# Replacements in a nanobody against a CdiI immunity protein domain

The target is a CdiI immunity protein domain-containing protein from Paracoccaceae.

Target sequence: MNRAEYEKQMISAAILVFMGYLSHESRLCPALLEDHVDAETGEVFPHGWMARVTDAFCAGRLNQTERDTLLHEAEKHLKPEDDSLSNLIAVSFVENLPPPQEQGYKLIAGYPALLRQYAIVFGTR

Starting nanobody, numbered sequentially along the chain: QVQLVESGGGLVQAGGSLRLSCAASGRTSSIYDIGWFRQAPGKEREIVGAIKWAGGRTYYADSVRGRVTISRDYAQNTVYLQMNSLKPEDTAVYYCAARVFEPNGYFLSIKPYDYWGQGTQVTVSS

Here is the predicted structure of the unmutated complex.
Amino acid sequence: MNRAEYEKQMISAAILVFMGYLSHESRLCPALLEDHVDAETGEVFPHGWMARVTDAFCAGRLNQTERDTLLHEAEKHLKPEDDSLSNLIAVSFVENLPPPQEQGYKLIAGYPALLRQYAIVFGTR
Amino acid sequence: QVQLVESGGGLVQAGGSLRLSCAASGRTSSIYDIGWFRQAPGKEREIVGAIKWAGGRTYYADSVRGRVTISRDYAQNTVYLQMNSLKPEDTAVYYCAARVFEPNGYFLSIKPYDYWGQGTQVTVSS
């Protein structure tokens, strides 16, 4: 396996830091991380994890501090660049929010990058 | 690698209902979504609908909207296509297919489905 192939098969460090911060330092979604890491190999499945975090967020299972931390970190790391962390947030957080017919945009009110991505995903331009 | 096996096809009278199953195995944690497709004789394969593996958000083609429902059983790694009010025009081979995340956790927003089942025949008689 050459270096380029190896790097394609390695999870982004930015994703690992993001997951670690939200799961450990901020105590967000404590029960979800273990379902998305292979204990034997250390292989991580961030999109499944993010989707489960999003489910908890939409269902009102996060307290106010957890919701604010999630939104702040997602907003901070969602960039126009096509990087893997932005992709994680776009695909597995924003894409999984309720559609405009269910007023999903209200859940991310006050977060312009998230709202911009929401408009892209749901075609509300 | 993901393996998909469809089942539940058969002969049904117009106006009837049928439930298809798509059993997924292998590295199912890598799945982004499962799509249902159909191909009638002499026609191109067309999407019926899809369900995101995580979160369960669904999409339906306009041609079947209101008559089909896609759902997932997380415990069984199985996706279902419930079809109601069947018409002879629904006669086709039905396929399920999976799109997966790249090993590095990235998803290419516009890509073909990576893994396909063998198909199951649905025949709707008048």

All structures and binding changes come from a computational model, not from measurement.

## S29K and K52R

S29K with K52R versus the starting design: predicted advantage to the variant, which becomes the parent. In CDR1, K29 keeps serine's contact with target F45 and adds a hydrogen bond to the target D35 backbone. In CDR2, R52 retains the bond to the target V91 backbone and the salt bridge to target E95, but loses the bond to target N96. Lysine's reach may help, though the pose shifts and neither replacement is tested alone.

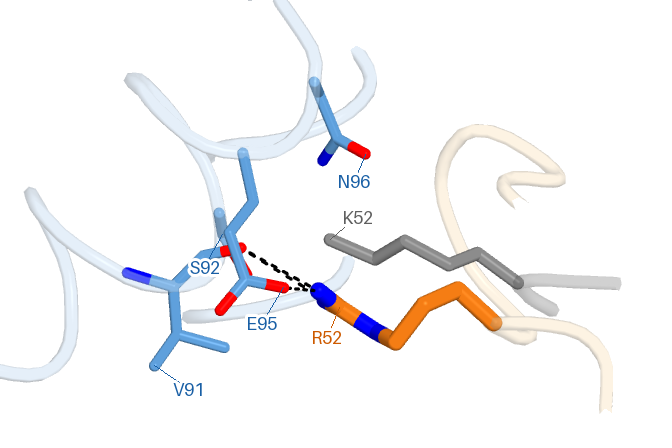
K52R, with the old side chain gray, the new one orange, and target V91, S92, E95 and N96 blue. In every panel, a dashed line is a polar contact in that particular model; some don't hold up in repeat predictions, and the text doesn't count them.

## N104F and F107T

The N104F, F107T variant loses much of its predicted affinity. In the parent's CDR3, N104 rests against target K8 and pairs with its backbone, while the F107 backbone bonds to target N87. The variant has no reliable pose, leaving the fate of these contacts unknown.

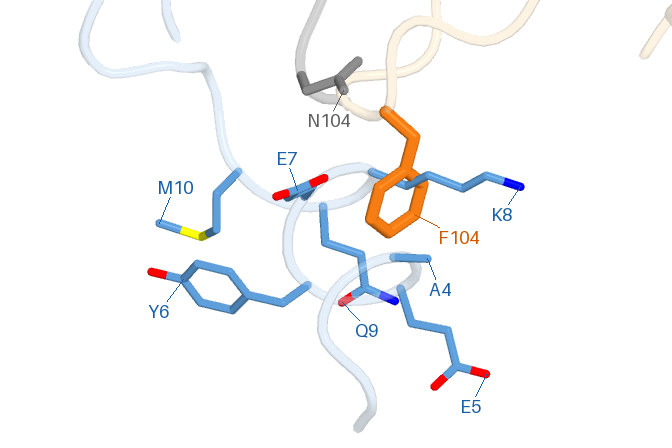
N104F laid onto the parent's pose, near target E7, K8, Q9 and M10.

## G105A and Y106D

With G105A and Y106D included, the binder is expected to fall far below the parent. CDR3 position 105 loses its backbone bond to target H47. Y106 bonds to target D82 and lies against target N87, whereas D106 only grazes the target in a shifted pose. Aspartate may be unwelcome beside acidic target D82 and D83, and alanine may restrict the loop.

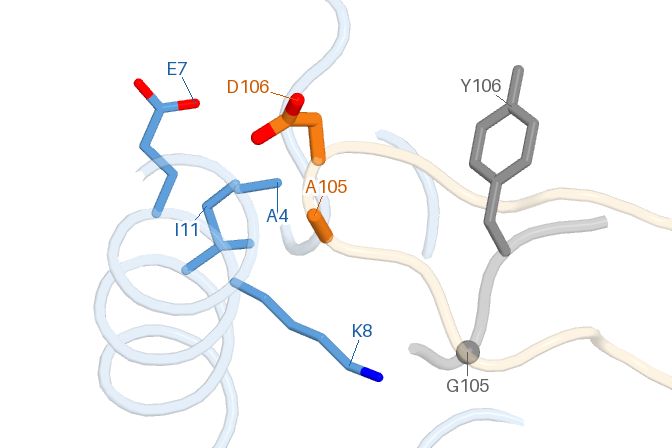
G105A and Y106D near target A4, E7, K8 and I11, with the parent laid onto the new pose.

## K29S and F101Y

K29S with F101Y versus the parent: a large predicted advantage to the parent. The replacements remove the lysine that reaches target D35 and add a hydroxyl to the CDR3 ring lying against target H47. No dependable pose emerges to separate their effects.

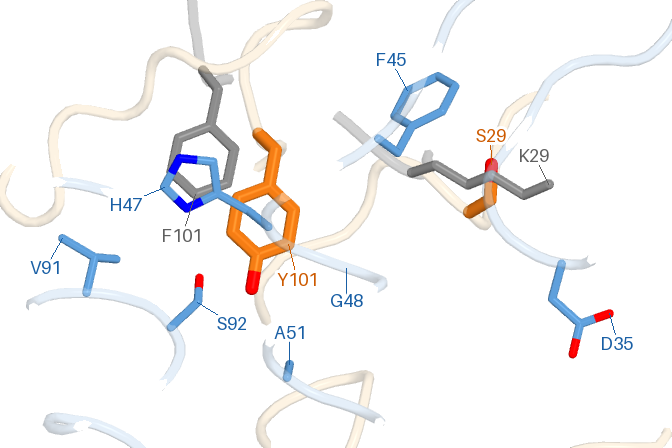
K29S and F101Y, with target D35, F45, H47 and V91.

## S30L and N104W

The S30L, N104W variant suffers a large loss of computed affinity. In the parent, S30 in CDR1 touches target F45, and N104 touches target K8. The bulkier side chains may crowd these sites, but the variant's placement is too uncertain to tell.

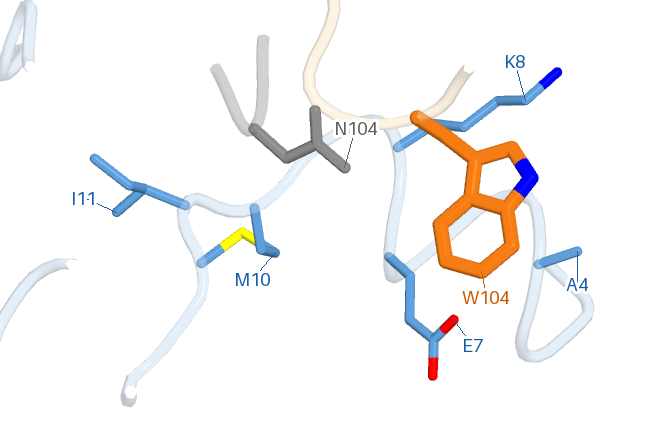
N104W laid onto the parent's pose, near target E7, K8, M10 and I11.

## F107R

With F107R included, the binder is predicted to underperform this parent. Either residue bonds through its backbone to target N87. The pose shifts, bringing binder K29 against target D35 and H36 and letting binder R52 bond to target N96. These added contacts do not explain the loss.

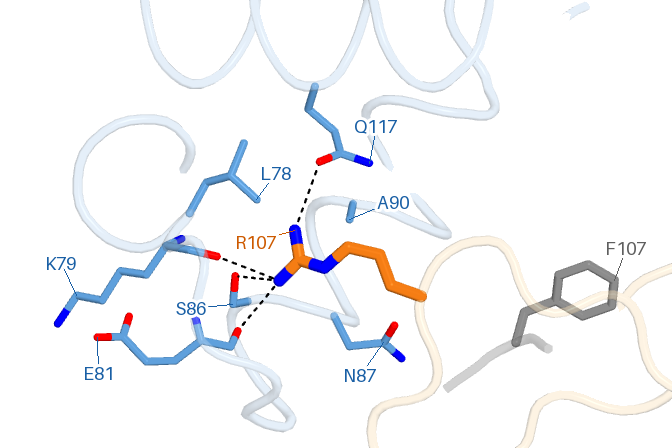
F107R near target E81, S86, N87 and A90, with the parent laid onto the new pose.

## Y32T

Y32T versus the parent: the predicted advantage lies heavily with the parent. Y32 in CDR1 rests on target V91, and the variant cannot be placed reliably. Threonine is probably too short to cover this nonpolar side chain as the ring does.

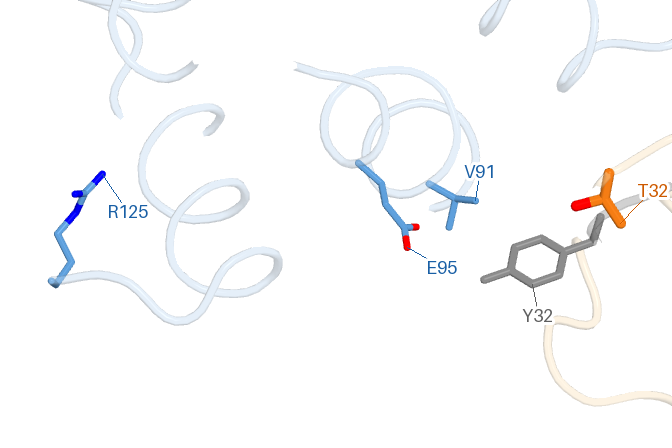
Y32T, with target V91, E95 and R125.

## R27H

The R27H variant drops sharply in predicted affinity. R27 in CDR1 forms a salt bridge with target E43, and with histidine no convincing pose is found. Being shorter and mostly uncharged, histidine is unlikely to sustain that pairing.

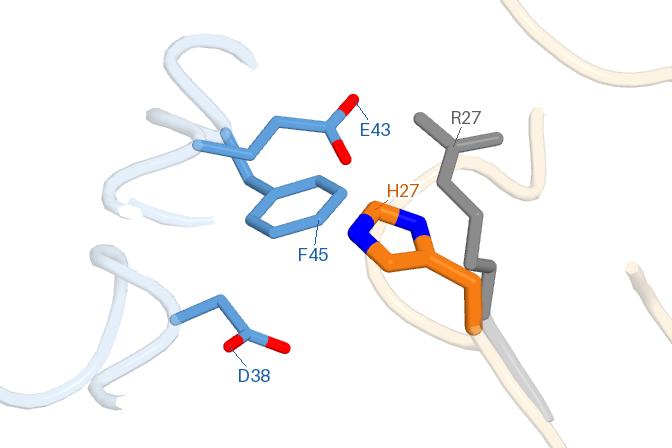
R27H laid onto the parent's pose, near target D38, E43 and F45.

## A54L and N104Q

Carrying A54L and N104Q, the binder is expected to trail the parent. In CDR2, A54 only skims target A51 and N96, whereas L54 settles against target G48 and A51. Q104 exchanges the contacts with target K8 for backbone bonds to target M10 and S84. The pose shifts, and the contacts offer no clear reason for the decline.

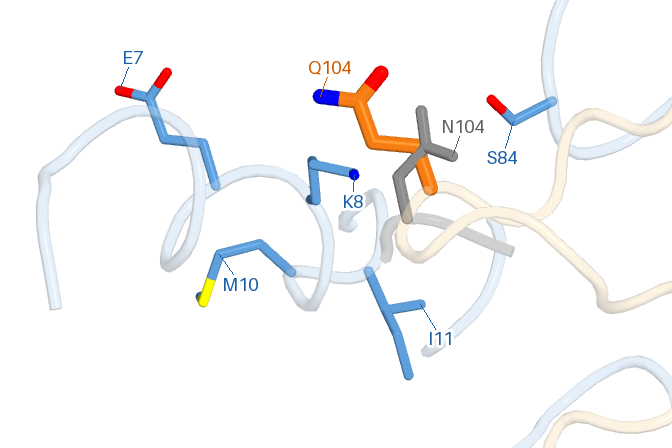
N104Q, with target K8, M10, I11 and S84.

## R27T and Y106G

R27T with Y106G versus the parent: a wide computed advantage to the parent. Threonine cannot form the salt bridge to target E43, and glycine has no side chain to lay against target D82 and N87. Either loss could matter, and the variant yields no trustworthy pose.

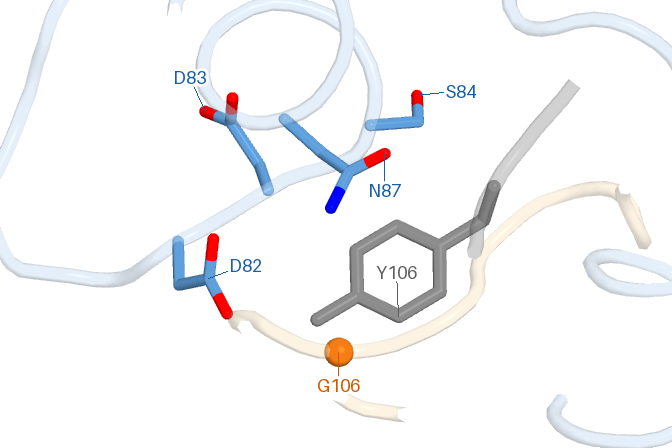
Y106G laid onto the parent's pose, near target D82, D83, S84 and N87.

## G55V and F101Y

The G55V, F101Y variant gains predicted affinity and becomes the parent. G55 in CDR2 scarcely reaches target N96, whereas V55 fits against target D55 and N96. Y101 keeps the contact with target H47. As the pose shifts, binder K29 meets target H36, binder A54 meets target A51, and binder R52 bonds to target N96. Valine may fill a gap, but the gain belongs to the pair.

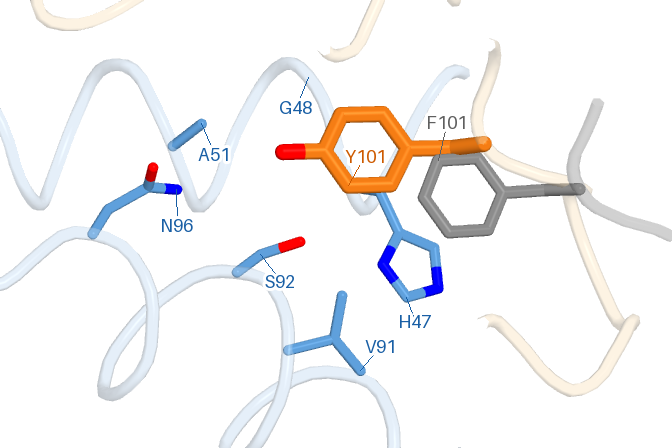
F101Y, with target H47, A51, V91 and N96.

## S30K and F107I

With S30K and F107I present, the binder is predicted to lag far behind the new parent. K30 touches target F45 as serine does, while I107 trades contact with target V91 for a backbone bond to target E95. The pose moves, separating binder Y106 from target N87 and breaking the bond from binder S109 to target E95, which suggests a less favorable seating of CDR3.

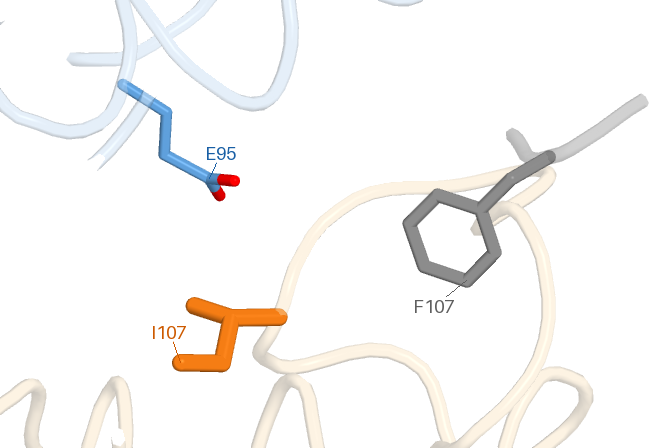
F107I near target E95, with the parent laid onto the new pose.

## R52I

R52I versus the parent: a strong predicted advantage to the parent. Binder R52 now bonds to the target E95 backbone and to target N96, whereas isoleucine merely brushes the latter. Its short, nonpolar side chain donates no hydrogen bonds, which probably accounts for the loss.

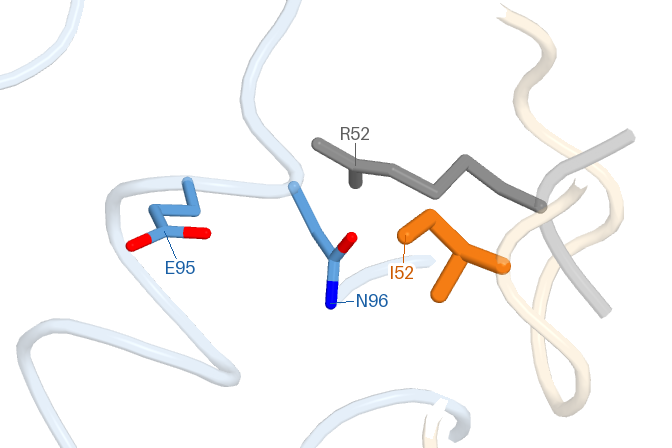
R52I, with target E95 and N96.

## K29H and F107Q

The K29H, F107Q variant loses modelled affinity. H29 stays against target H36 and F45 but no longer reaches target D35. Q107 keeps the contact with target V91, adding one with target H47 and a backbone bond to target N87. Binder R57 also gains a bond to the target L97 backbone. Losing lysine's reach and charge may outweigh these additions.

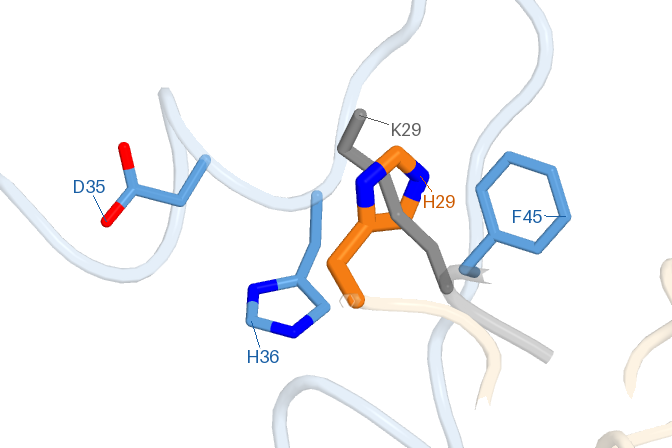
K29H, with target D35, H36 and F45.

## R27S and R52P

With R27S and R52P included, the binder is expected to bind far more weakly than the parent. One replacement removes the salt bridge to target E43, and the other removes the hydrogen bond donor to target E95 and N96. Proline may also distort CDR2, though no reliable pose is available to check.

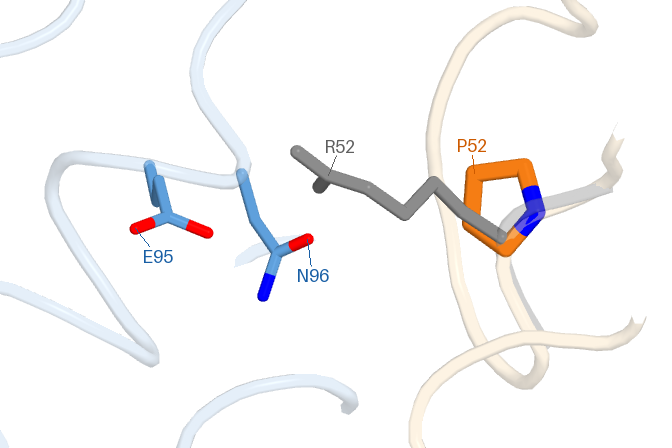
R52P laid onto the parent's pose, near target E95 and N96.

## K29D

K29D versus the parent: the computed advantage goes to the parent by a wide margin. D29 keeps contact with target F45 but loses target D35 and H36. The pose shifts, and despite new contacts elsewhere, binder R27 parts from target E43, binder S30 from target F45, and binder A54 from target R52. Repulsion from this acidic patch is a plausible cause.

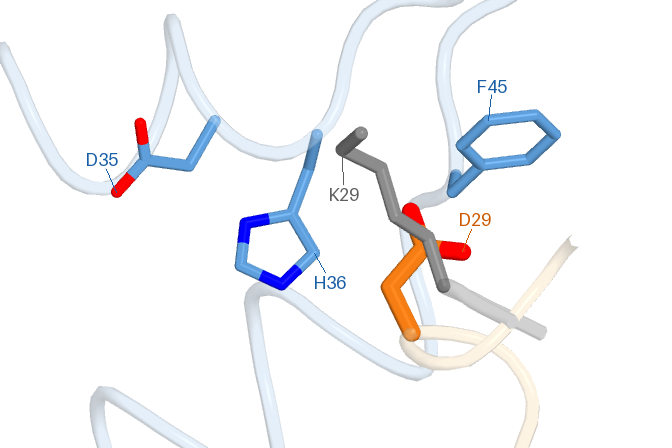
K29D, with target D35, H36 and F45.

## F107R on the parent carrying V55 and Y101

This F107R variant gains predicted affinity and is carried forward. F107 lies against target V91, whereas R107 hydrogen bonds to target N87. Further bonds join binder R57 to the target L97 backbone, binder Y101 to target N96, and the binder G105 backbone to target N87. They may outweigh the lost contacts of binder Y106 with target N87 and binder S109 with target E95. The same replacement is unfavorable on the earlier parent, so its benefit appears to depend on V55, Y101 or both.

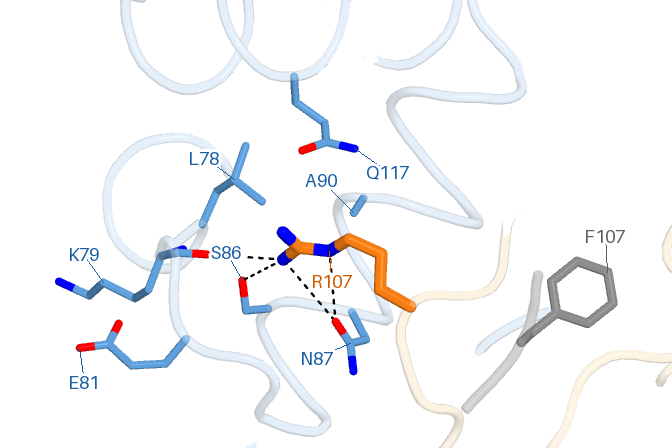
F107R near target E81, N87, A90 and Q117, with the parent laid onto the new pose.

## The resulting design

The best design carries S29K, K52R, G55V, F101Y and F107R. Its interface is modelled with confidence, and it is predicted to bind far better than the start.

Final sequence: QVQLVESGGGLVQAGGSLRLSCAASGRTKSIYDIGWFRQAPGKEREIVGAIRWAVGRTYYADSVRGRVTISRDYAQNTVYLQMNSLKPEDTAVYYCAARVYEPNGYRLSIKPYDYWGQGTQVTVSS

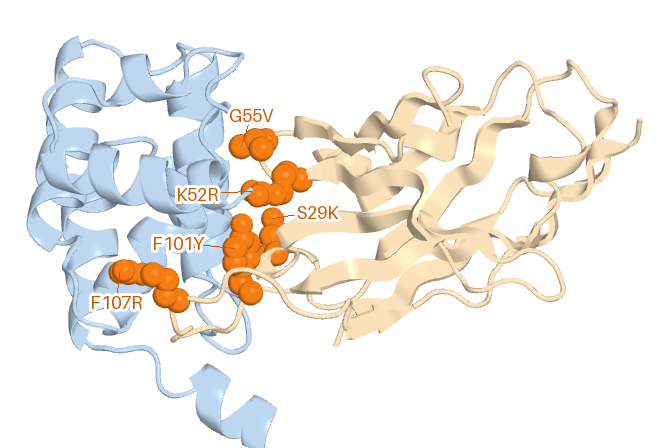
The whole final complex, with the target pale blue, the binder pale orange, and side chains that differ from the start as orange spheres.

## What the predictions favor

In CDR1, the predictions favor long, positive side chains facing the target's acidic patch: R27 at target E43 and K29 at target D35. They also favor an aromatic Y32 near target V91 and E95.

In CDR2, they favor a long hydrogen bond donor at position 52 for target E95 and N96. Compact A54 and V55 cover target A51, R52 and D55, while binder R57 bonds to the backbone of target N96 and L97.

In CDR3, the preferred design has an aromatic ring at 101 against target H47, with the G105 backbone and R107 bonding to target N87. Arginine at 107 helps only in the design that also has V55 and Y101.

The clearest things to avoid are histidine at binder position 27, a negative charge at 29, a small residue at 32 and a nonpolar one at 52. Replacements at 30, 54, 104, 105 and 106 also accompany predicted losses, but only in pairs, so their individual costs remain uncertain.